# Designing a minibinder for LpoB

Target, the penicillin-binding protein activator LpoB from Flavobacteriaceae (possibly one domain): MRKLILIAIFFSTACGGNKNATFDSAKVNYISNDRLESLTVSSSDFGVNNEEAIFMAKKLAFQNLFFRGIPNSPFNKPLLSINEQVEFKKHKDYLNSFYSSRMGAFITNTSASVSKIKGGQRRARVNMTINMLALQKDLEEYQVTNKFGL

Starting binder, 77 residues: DLELVAPPIQIRVTDVDTGKTTPVTAELYYDPETGTFYLSYYIYENGELREMKTPFTYDKDEDEEDIEFQVEYKFIN

Predicted starting complex, target first:
């Protein structure tokens, strides 16, 4: 599964008649939350087919939760830290397993639209509801979130 | 009020717990006041038929061709 072309291009949004096209091209946006127990976001990303594009959009949402936080949401600070390389090296097995097989366990529903773009790639726009209570518990259980100061 | 946008379409509804995917006929609606699109369809949950209205993200200026819709749902109980 190859995403190299998308990574190699520094993408600045080209607006086609939309006043806030840069916000429309933002990769992960807050929609809502329910009692801090769940979080609904929209995410967009690309893939060589529908399944990959949707997977990449889901993965991007969790990458933002882990390493950036979701702006304008109650979860606006990273769950791990801003240093993704350090966290990945420290928790490589957890994060690899999380993205490859466990990520879906924390998503309660999605609605996705996938469209064809130039070159035969697909763009997915995915609304997803994430079980934040279960996610934070999982991070604690695997000792990925490291509260200091005992 | 919601506006019907297209004839009924087939979508795939996937149970997140089992991975079972079922084809479902859906209607596409648009709410001009919020700019939000919705899929309207029915699912069977706990012996009851439920009407679903599921919002999704769509850019009407950029998402013009070969649009396909998919829903993943965690069935309760």

The site centres on the target strand running from T108 to K116, flanked by helix residues N50, I54 and K58 on one side and R125 and N127 on the other. The binder's fifth strand pairs with it backbone to backbone, while the fourth strand and following loop lie alongside.

Nothing here was measured: all structures and binding effects are computational predictions. Each round edits the current lead, the best binder so far.

## The paired strand and neighbouring loop

Q: Round 1. True or false: E to D at position 62 with F to L at position 69 loosens binding.

A: True, weaker binding is predicted, with no reliable pose. In the lead, E62 forms salt bridges with target R123 and R125, and F69 rests on target S113. The shorter side chains may not reach as well. The starting design remains the lead.

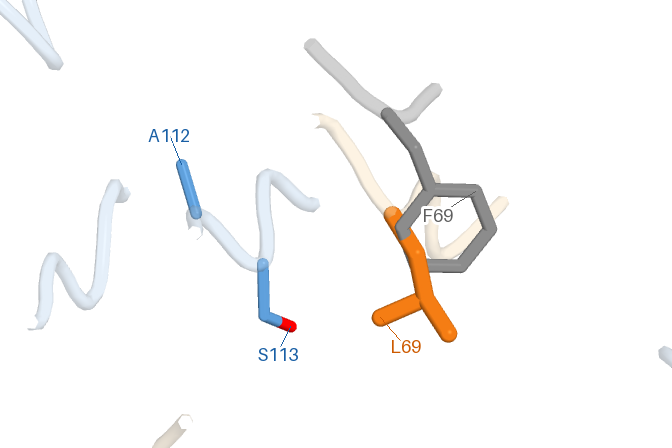
F to L at position 69 near target A112 and S113, with the old side chain gray, the new one orange and target residues blue. Throughout, dashed lines are the polar contacts of just the one model drawn; the discussion ignores those that don't recur across predictions.

Q: Round 2. Do F to V at position 56 and Q to I at position 70 compromise binding?

A: No, they are predicted to strengthen it greatly. F56, on the fourth strand, only grazed the target, whereas V56 packs against target S111. I70 keeps the glutamine's contacts with target I54 and A112. Both new residues are beta-branched and suit strands, which may help. The pose shifts, and binder D61 and E64 take over loop contacts with target R123 and S115. This becomes the current lead.

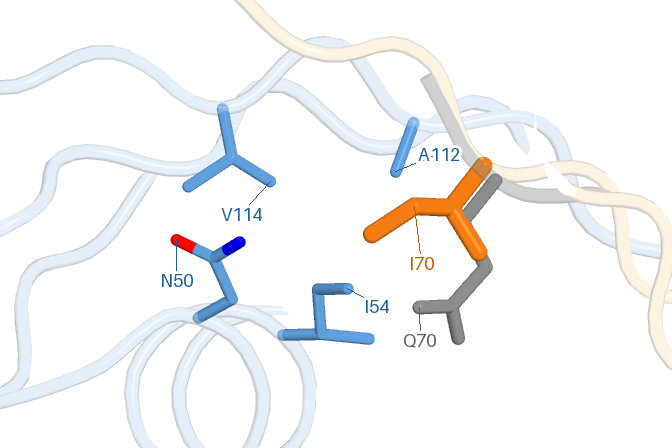
Q to I at position 70 beside target N50, I54, A112 and V114.

Q: Round 3. Is binding better or worse after D to E at positions 61 and 66, V to L at position 71 and K to G at position 74?

A: Much worse, by prediction. E66 gains salt bridges with target K116 and R122, and L71 meets target S111, while G74 stays peripheral. But the pose moves: E61 loses the aspartate's bridges to target R123 and R125, and binder E64 loses its contacts too, although binder E62 picks up those arginines. New salt bridges do not guarantee a net gain. The lead stands.

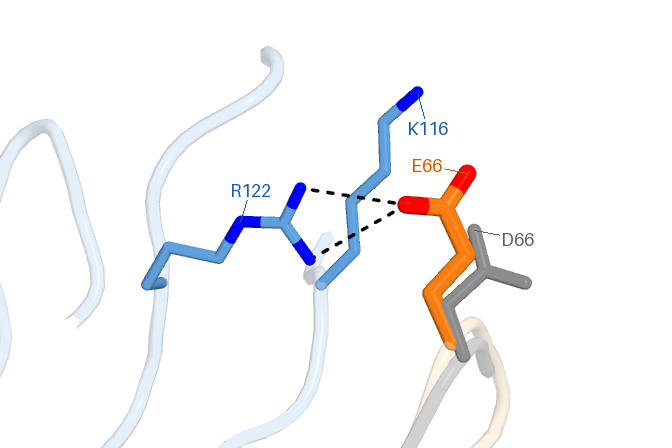
D to E at position 66 with target K116 and R122.

Q: Round 4. Suppose we make K to E at position 20, P to Q at position 55 and I to E at position 70. Is this a poorer binder?

A: No, it is predicted to be about as good. Position 20 makes no lasting target contact, and Q55 retains the backbone hydrogen bond to target S111. E70 stops packing on target I54 but still pairs with target A112, while binder T57 and V71 gain contacts. A hydrophobic residue at 70 therefore seems dispensable here. The lead is unchanged.

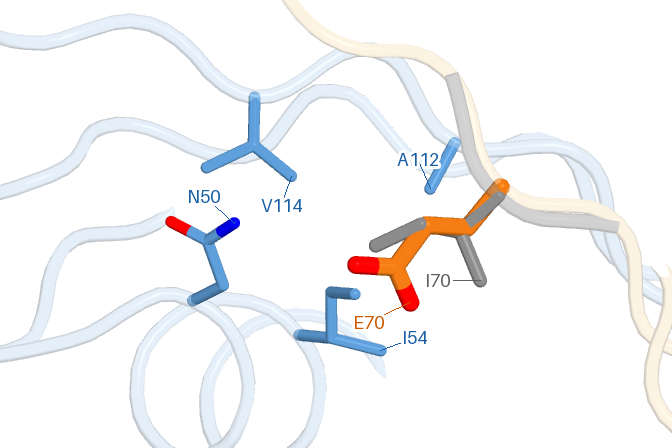
I to E at position 70 near target N50, I54, A112 and V114.

## Both ends of the strand

Q: Round 5. What happens to binding with D to N at position 63, E to Y at position 68 and K to R at position 74?

A: Predicted binding decreases. Y68 lies against target N50 but loses the glutamate's hydrogen bond to it, a possible cost. N63 stays marginal, and R74 gains hydrogen bonds to the backbone of target I107 and T108. All three edits are dropped.

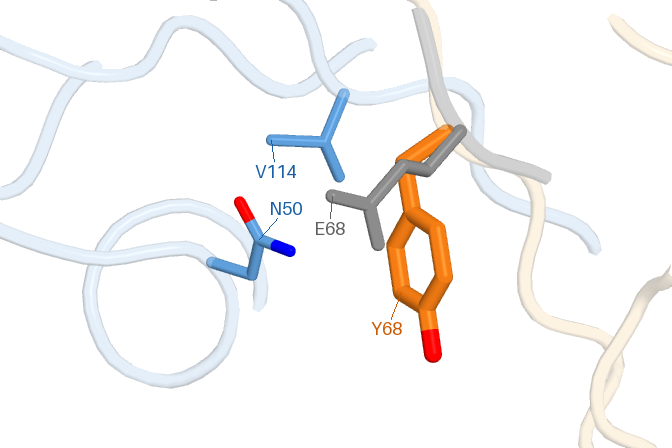
E to Y at position 68 with target N50 and V114.

Q: Round 6. True or false: V to L at position 16, I to V at position 67 and E to D at position 68 weaken binding.

A: False, tighter binding is predicted. D68 holds both the hydrogen bond to target N50 and the pairing with target V114. V67 eases off target S115, and L16 just brushes target I107 to N109. Binder V56 and V71 gain packing on target A112 and S111, respectively, so the trimmed side chains may let the strands settle closer. This is the new lead.

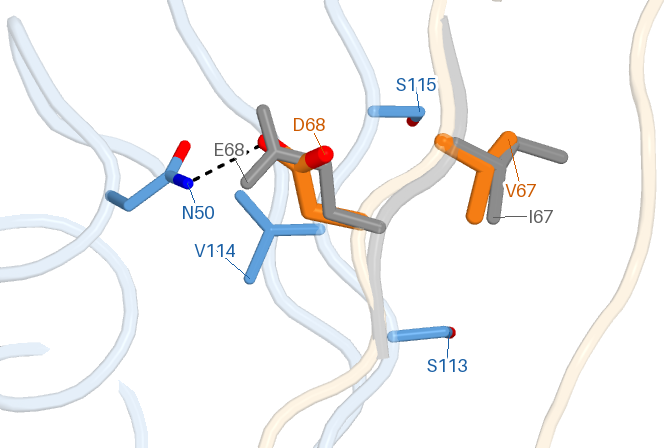
E to D at position 68 and I to V at position 67 beside target N50 and S113 to S115.

Q: Round 7. Is binding compromised by F to K at position 69 and E to D at position 72?

A: Yes, severely in the prediction, and no dependable pose emerges. Lysine replaces the ring covering target S113 with a flexible, charged chain. Aspartate may be too short to copy E72's salt bridge to target K58 and hydrogen bond to target T110. The lead stays.

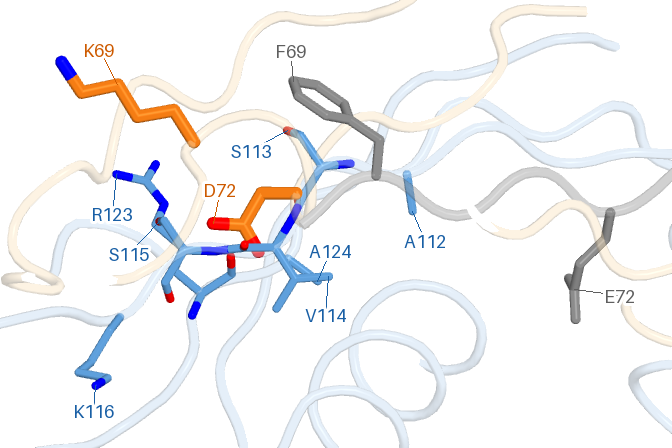
F to K at position 69 and E to D at position 72, overlaid on the lead's pose, with target A112 to K116, R123 and A124.

Q: Round 8. Better or worse: R to L at position 12, V to F at position 56 and K to N at position 74?

A: Far worse, as modelled, with the pose left uncertain. R12 and K74 hardly touch the target in the lead, but V56 sits against target S111 and A112. Restoring the bulky ring may crowd that spot, which would fit round 2, though neither round isolates it. Nothing is carried forward.

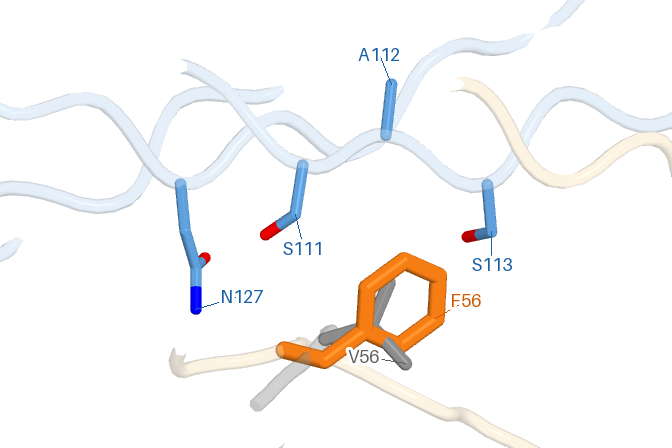
V to F at position 56 near target S111 to S113 and N127.

Q: Round 9. Would P to V at position 55 and E to I at position 65 make a poorer binder?

A: Yes, a poorer one is predicted. Both keep their backbone bonds, to target S111 and K116 respectively, and I65 adds packing on that lysine. However, binder V56 loses touch with target A112, perhaps because its neighbour has changed. The lead holds.

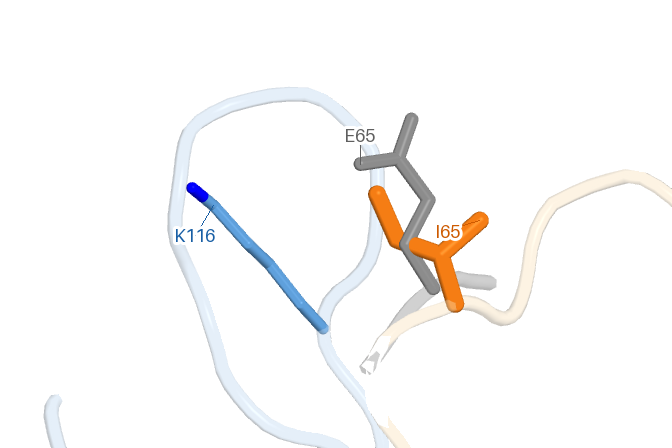
E to I at position 65 against target K116.

Q: Round 10. How does binding respond to E to A at position 27, Y to M at position 58 and K to R at position 74?

A: Predicted binding increases. K74 only skimmed the target, but R74 hydrogen-bonds to the backbone of target G104 and I107; arginine's several donors suit exposed carbonyls. A27 is off the interface and M58 marginal. Binder D59, E62 and V67 gain contacts as E64 loses its own. R74 also appeared in the weaker round 5 variant, so it is no guarantee. All three edits enter the lead.

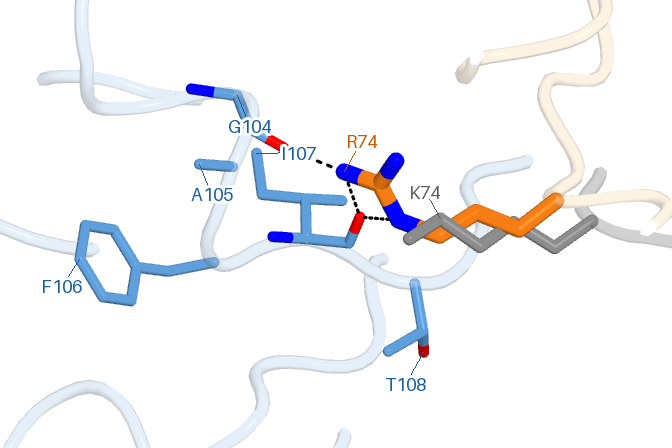
K to R at position 74 beside target G104 to T108.

## The strand's side chains

Q: Round 11. True or false: R to E at position 12, V to F at position 67 and I to W at position 70 reduce binding.

A: True, a large drop is predicted, without a trustworthy pose. Big rings replace compact side chains lying on target S113 and I54 and may obstruct strand pairing. E12 also puts negative charge near target E51. The lead is retained.

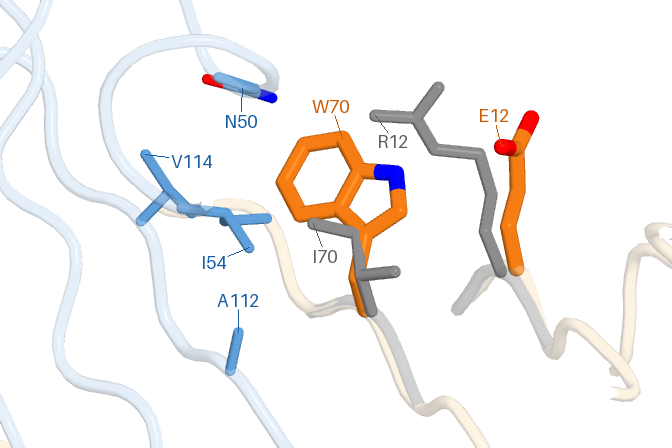
I to W at position 70 and R to E at position 12, overlaid on the lead's pose, with target N50, I54, A112 and V114.

Q: Round 12. Does binding suffer from F to L at position 69, V to E at position 71 and E to A at position 72?

A: Yes, it is predicted to suffer badly, and placement is uncertain. A72 cannot form the salt bridge to target K58, E71 puts charge where valine met target S111, and L69 offers less surface to target S113. Any of these could contribute. The edits are discarded.

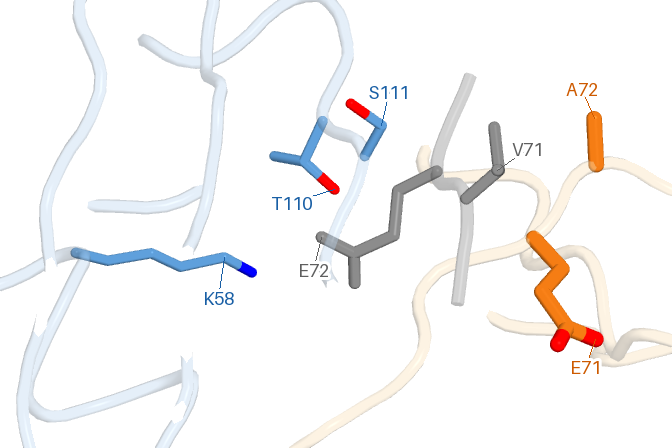
E to A at position 72 and V to E at position 71, overlaid on the lead's pose, with target K58, T110 and S111.

Q: Round 13. Would binding be better or worse with V to Q at position 56, F to W at position 69 and I to Q at position 70?

A: Much worse is the prediction, with no convincing pose. Q56 is longer and more polar than the valine lying on target S111 to S113, and W69 enlarges the ring on S113. Since position 70 accepted glutamate in round 4, the other two edits are likelier culprits. The lead remains.

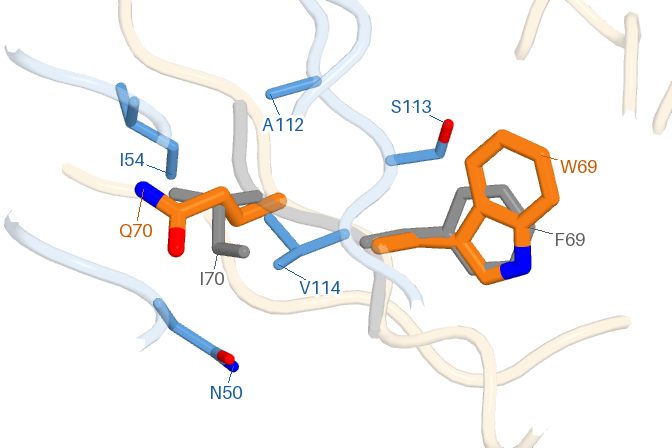
I to Q at position 70 and F to W at position 69 near target N50, I54 and A112 to V114.

## The flanking strands and interface rim

Q: Round 14. Suppose we combine E to V at position 48, K to L at position 53, K to P at position 60 and Y to F at position 73. Does the binder get poorer?

A: No, it is predicted to improve. F73 packs on target N109 as tyrosine did, and the other three make no stable target contact. A salt bridge appears between the unedited binder R12 and target E51. That may help, but the contacts do not show which edit is responsible. This becomes the lead.

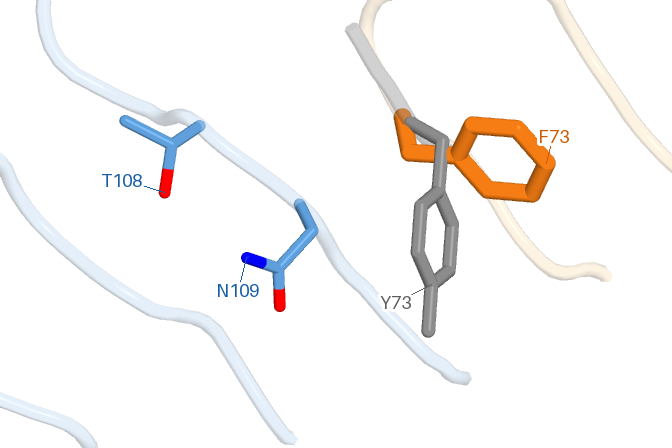
Y to F at position 73 with target T108 and N109.

Q: Round 15. What follows from R to K at position 12, T to L at position 36 and P to D at position 55?

A: Predicted binding falls sharply. K12 keeps the charge but not the bridge to target E51, and L36 is off the interface. D55 adds a hydrogen bond to target N127 and binder R74 gains contacts with target T108, yet binder V56 lifts off target A112. The lead is kept.

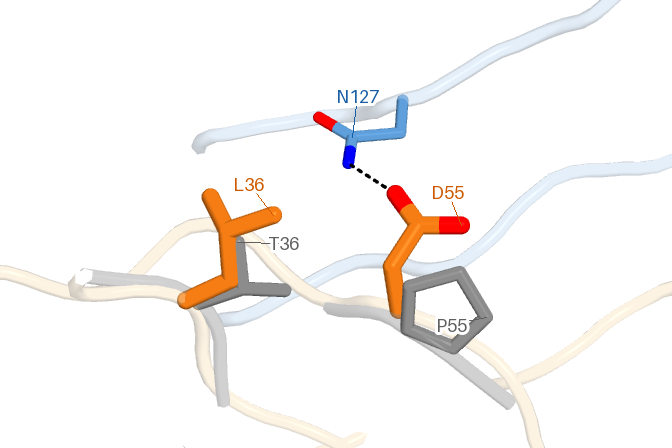
P to D at position 55 and T to L at position 36, with target N127 and the old binder overlaid on the new pose.

Q: Round 16. True or false: R to F at position 12, L to Y at position 16, V to S at position 67 and R to K at position 74 weaken binding.

A: True, far weaker binding is predicted, and the pose is unresolved. F12 cannot bridge to target E51, S67 offers less packing for target S113, and K74 has fewer donors for the target backbone. Y16 adds bulk near target I107 to N109. None is adopted.

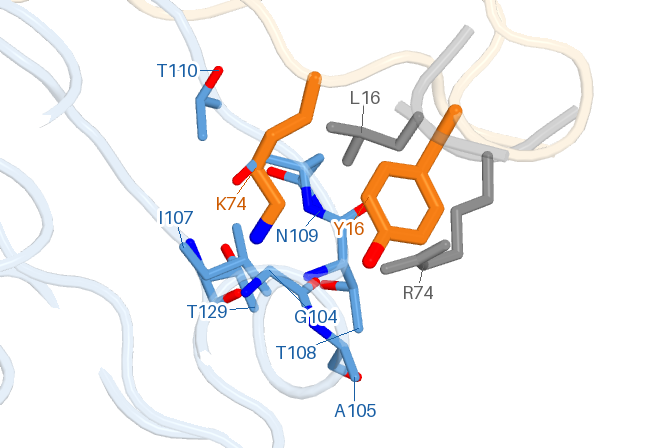
R to K at position 74 and L to Y at position 16, overlaid on the lead's pose, with target G104, A105, I107 to T110 and T129.

Q: Round 17. Do Q to P at position 10, T to L at position 36 and P to D at position 55 compromise binding?

A: Yes, heavily, according to the prediction. D55 again reaches target N127, and binder V56 again leaves target A112, casting suspicion on the edits shared with round 15. P10 makes no steady target contact, but proline may distort the first strand, whose R12 loses target E51. The lead stands.

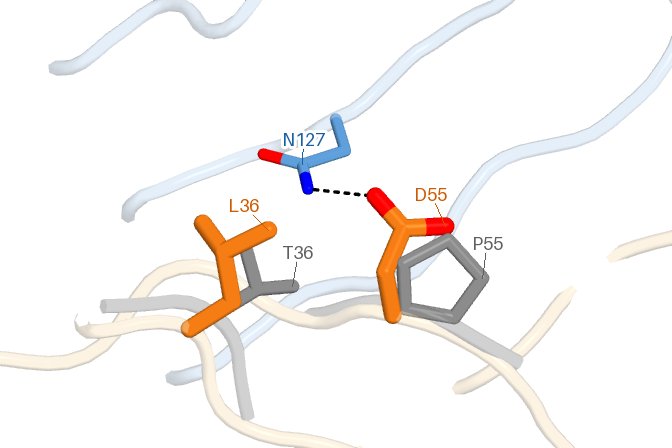
P to D at position 55 and T to L at position 36, shown with target N127.

Q: Round 18. Better or worse after V to T at position 56, E to V at position 72 and F to W at position 73?

A: Far worse in the model, with no credible pose. V72 removes the charge facing target K58, T56 brings a hydroxyl to the packing on target S111 and A112, and W73 may be too large against target N109. The lead is unchanged.

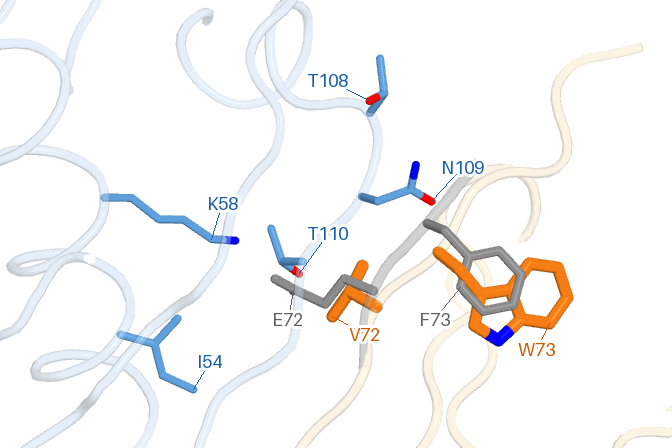
E to V at position 72 and F to W at position 73 near target I54, K58 and T108 to T110.

## What this target wants

The best design carries the edits from rounds 2, 6, 10 and 14. It has a confidently modelled interface and is predicted to bind far better than the start.

Final sequence: DLELVAPPIQIRVTDLDTGKTTPVTAALYYDPETGTFYLSYYIYENGVLREMLTPVTMDPDEDEEDVDFIVEFRFIN

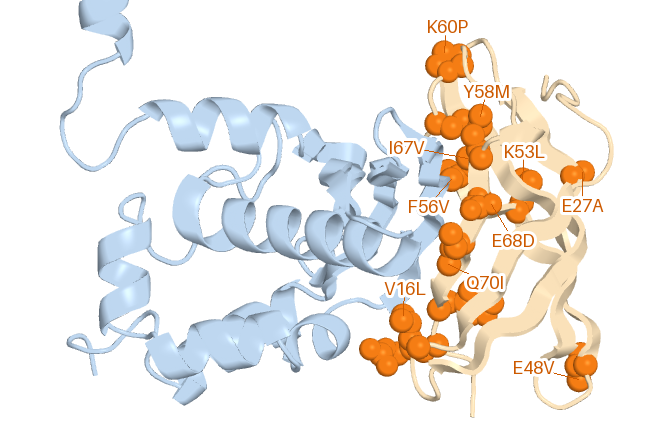
The final complex, target pale blue and binder pale orange, with side chains that differ from the start as orange spheres.

The predictions favor a paired strand, with the backbone of binder positions 68, 70 and 72 bonded to target V114, A112 and T110. Its side chains work best as an acid at 68 for target N50, glutamate at 72 for target K58, and isoleucine at 70 on target I54, though glutamate is tolerated there. Compact valines at 56, 67 and 71 and phenylalanines at 69 and 73 cover the target strand.

Around this core, they favor arginine at 12 for target E51, arginine at 74 for the target backbone, P55 and T57 for backbone bonds to target S111 and S113, and an acidic loop facing target R125.

They disfavor bulky or polar residues at 56, tryptophan at 69, 70 or 73, aspartate at 55, and replacing F69 or E72. Because every round combined edits, these preferences remain inferences.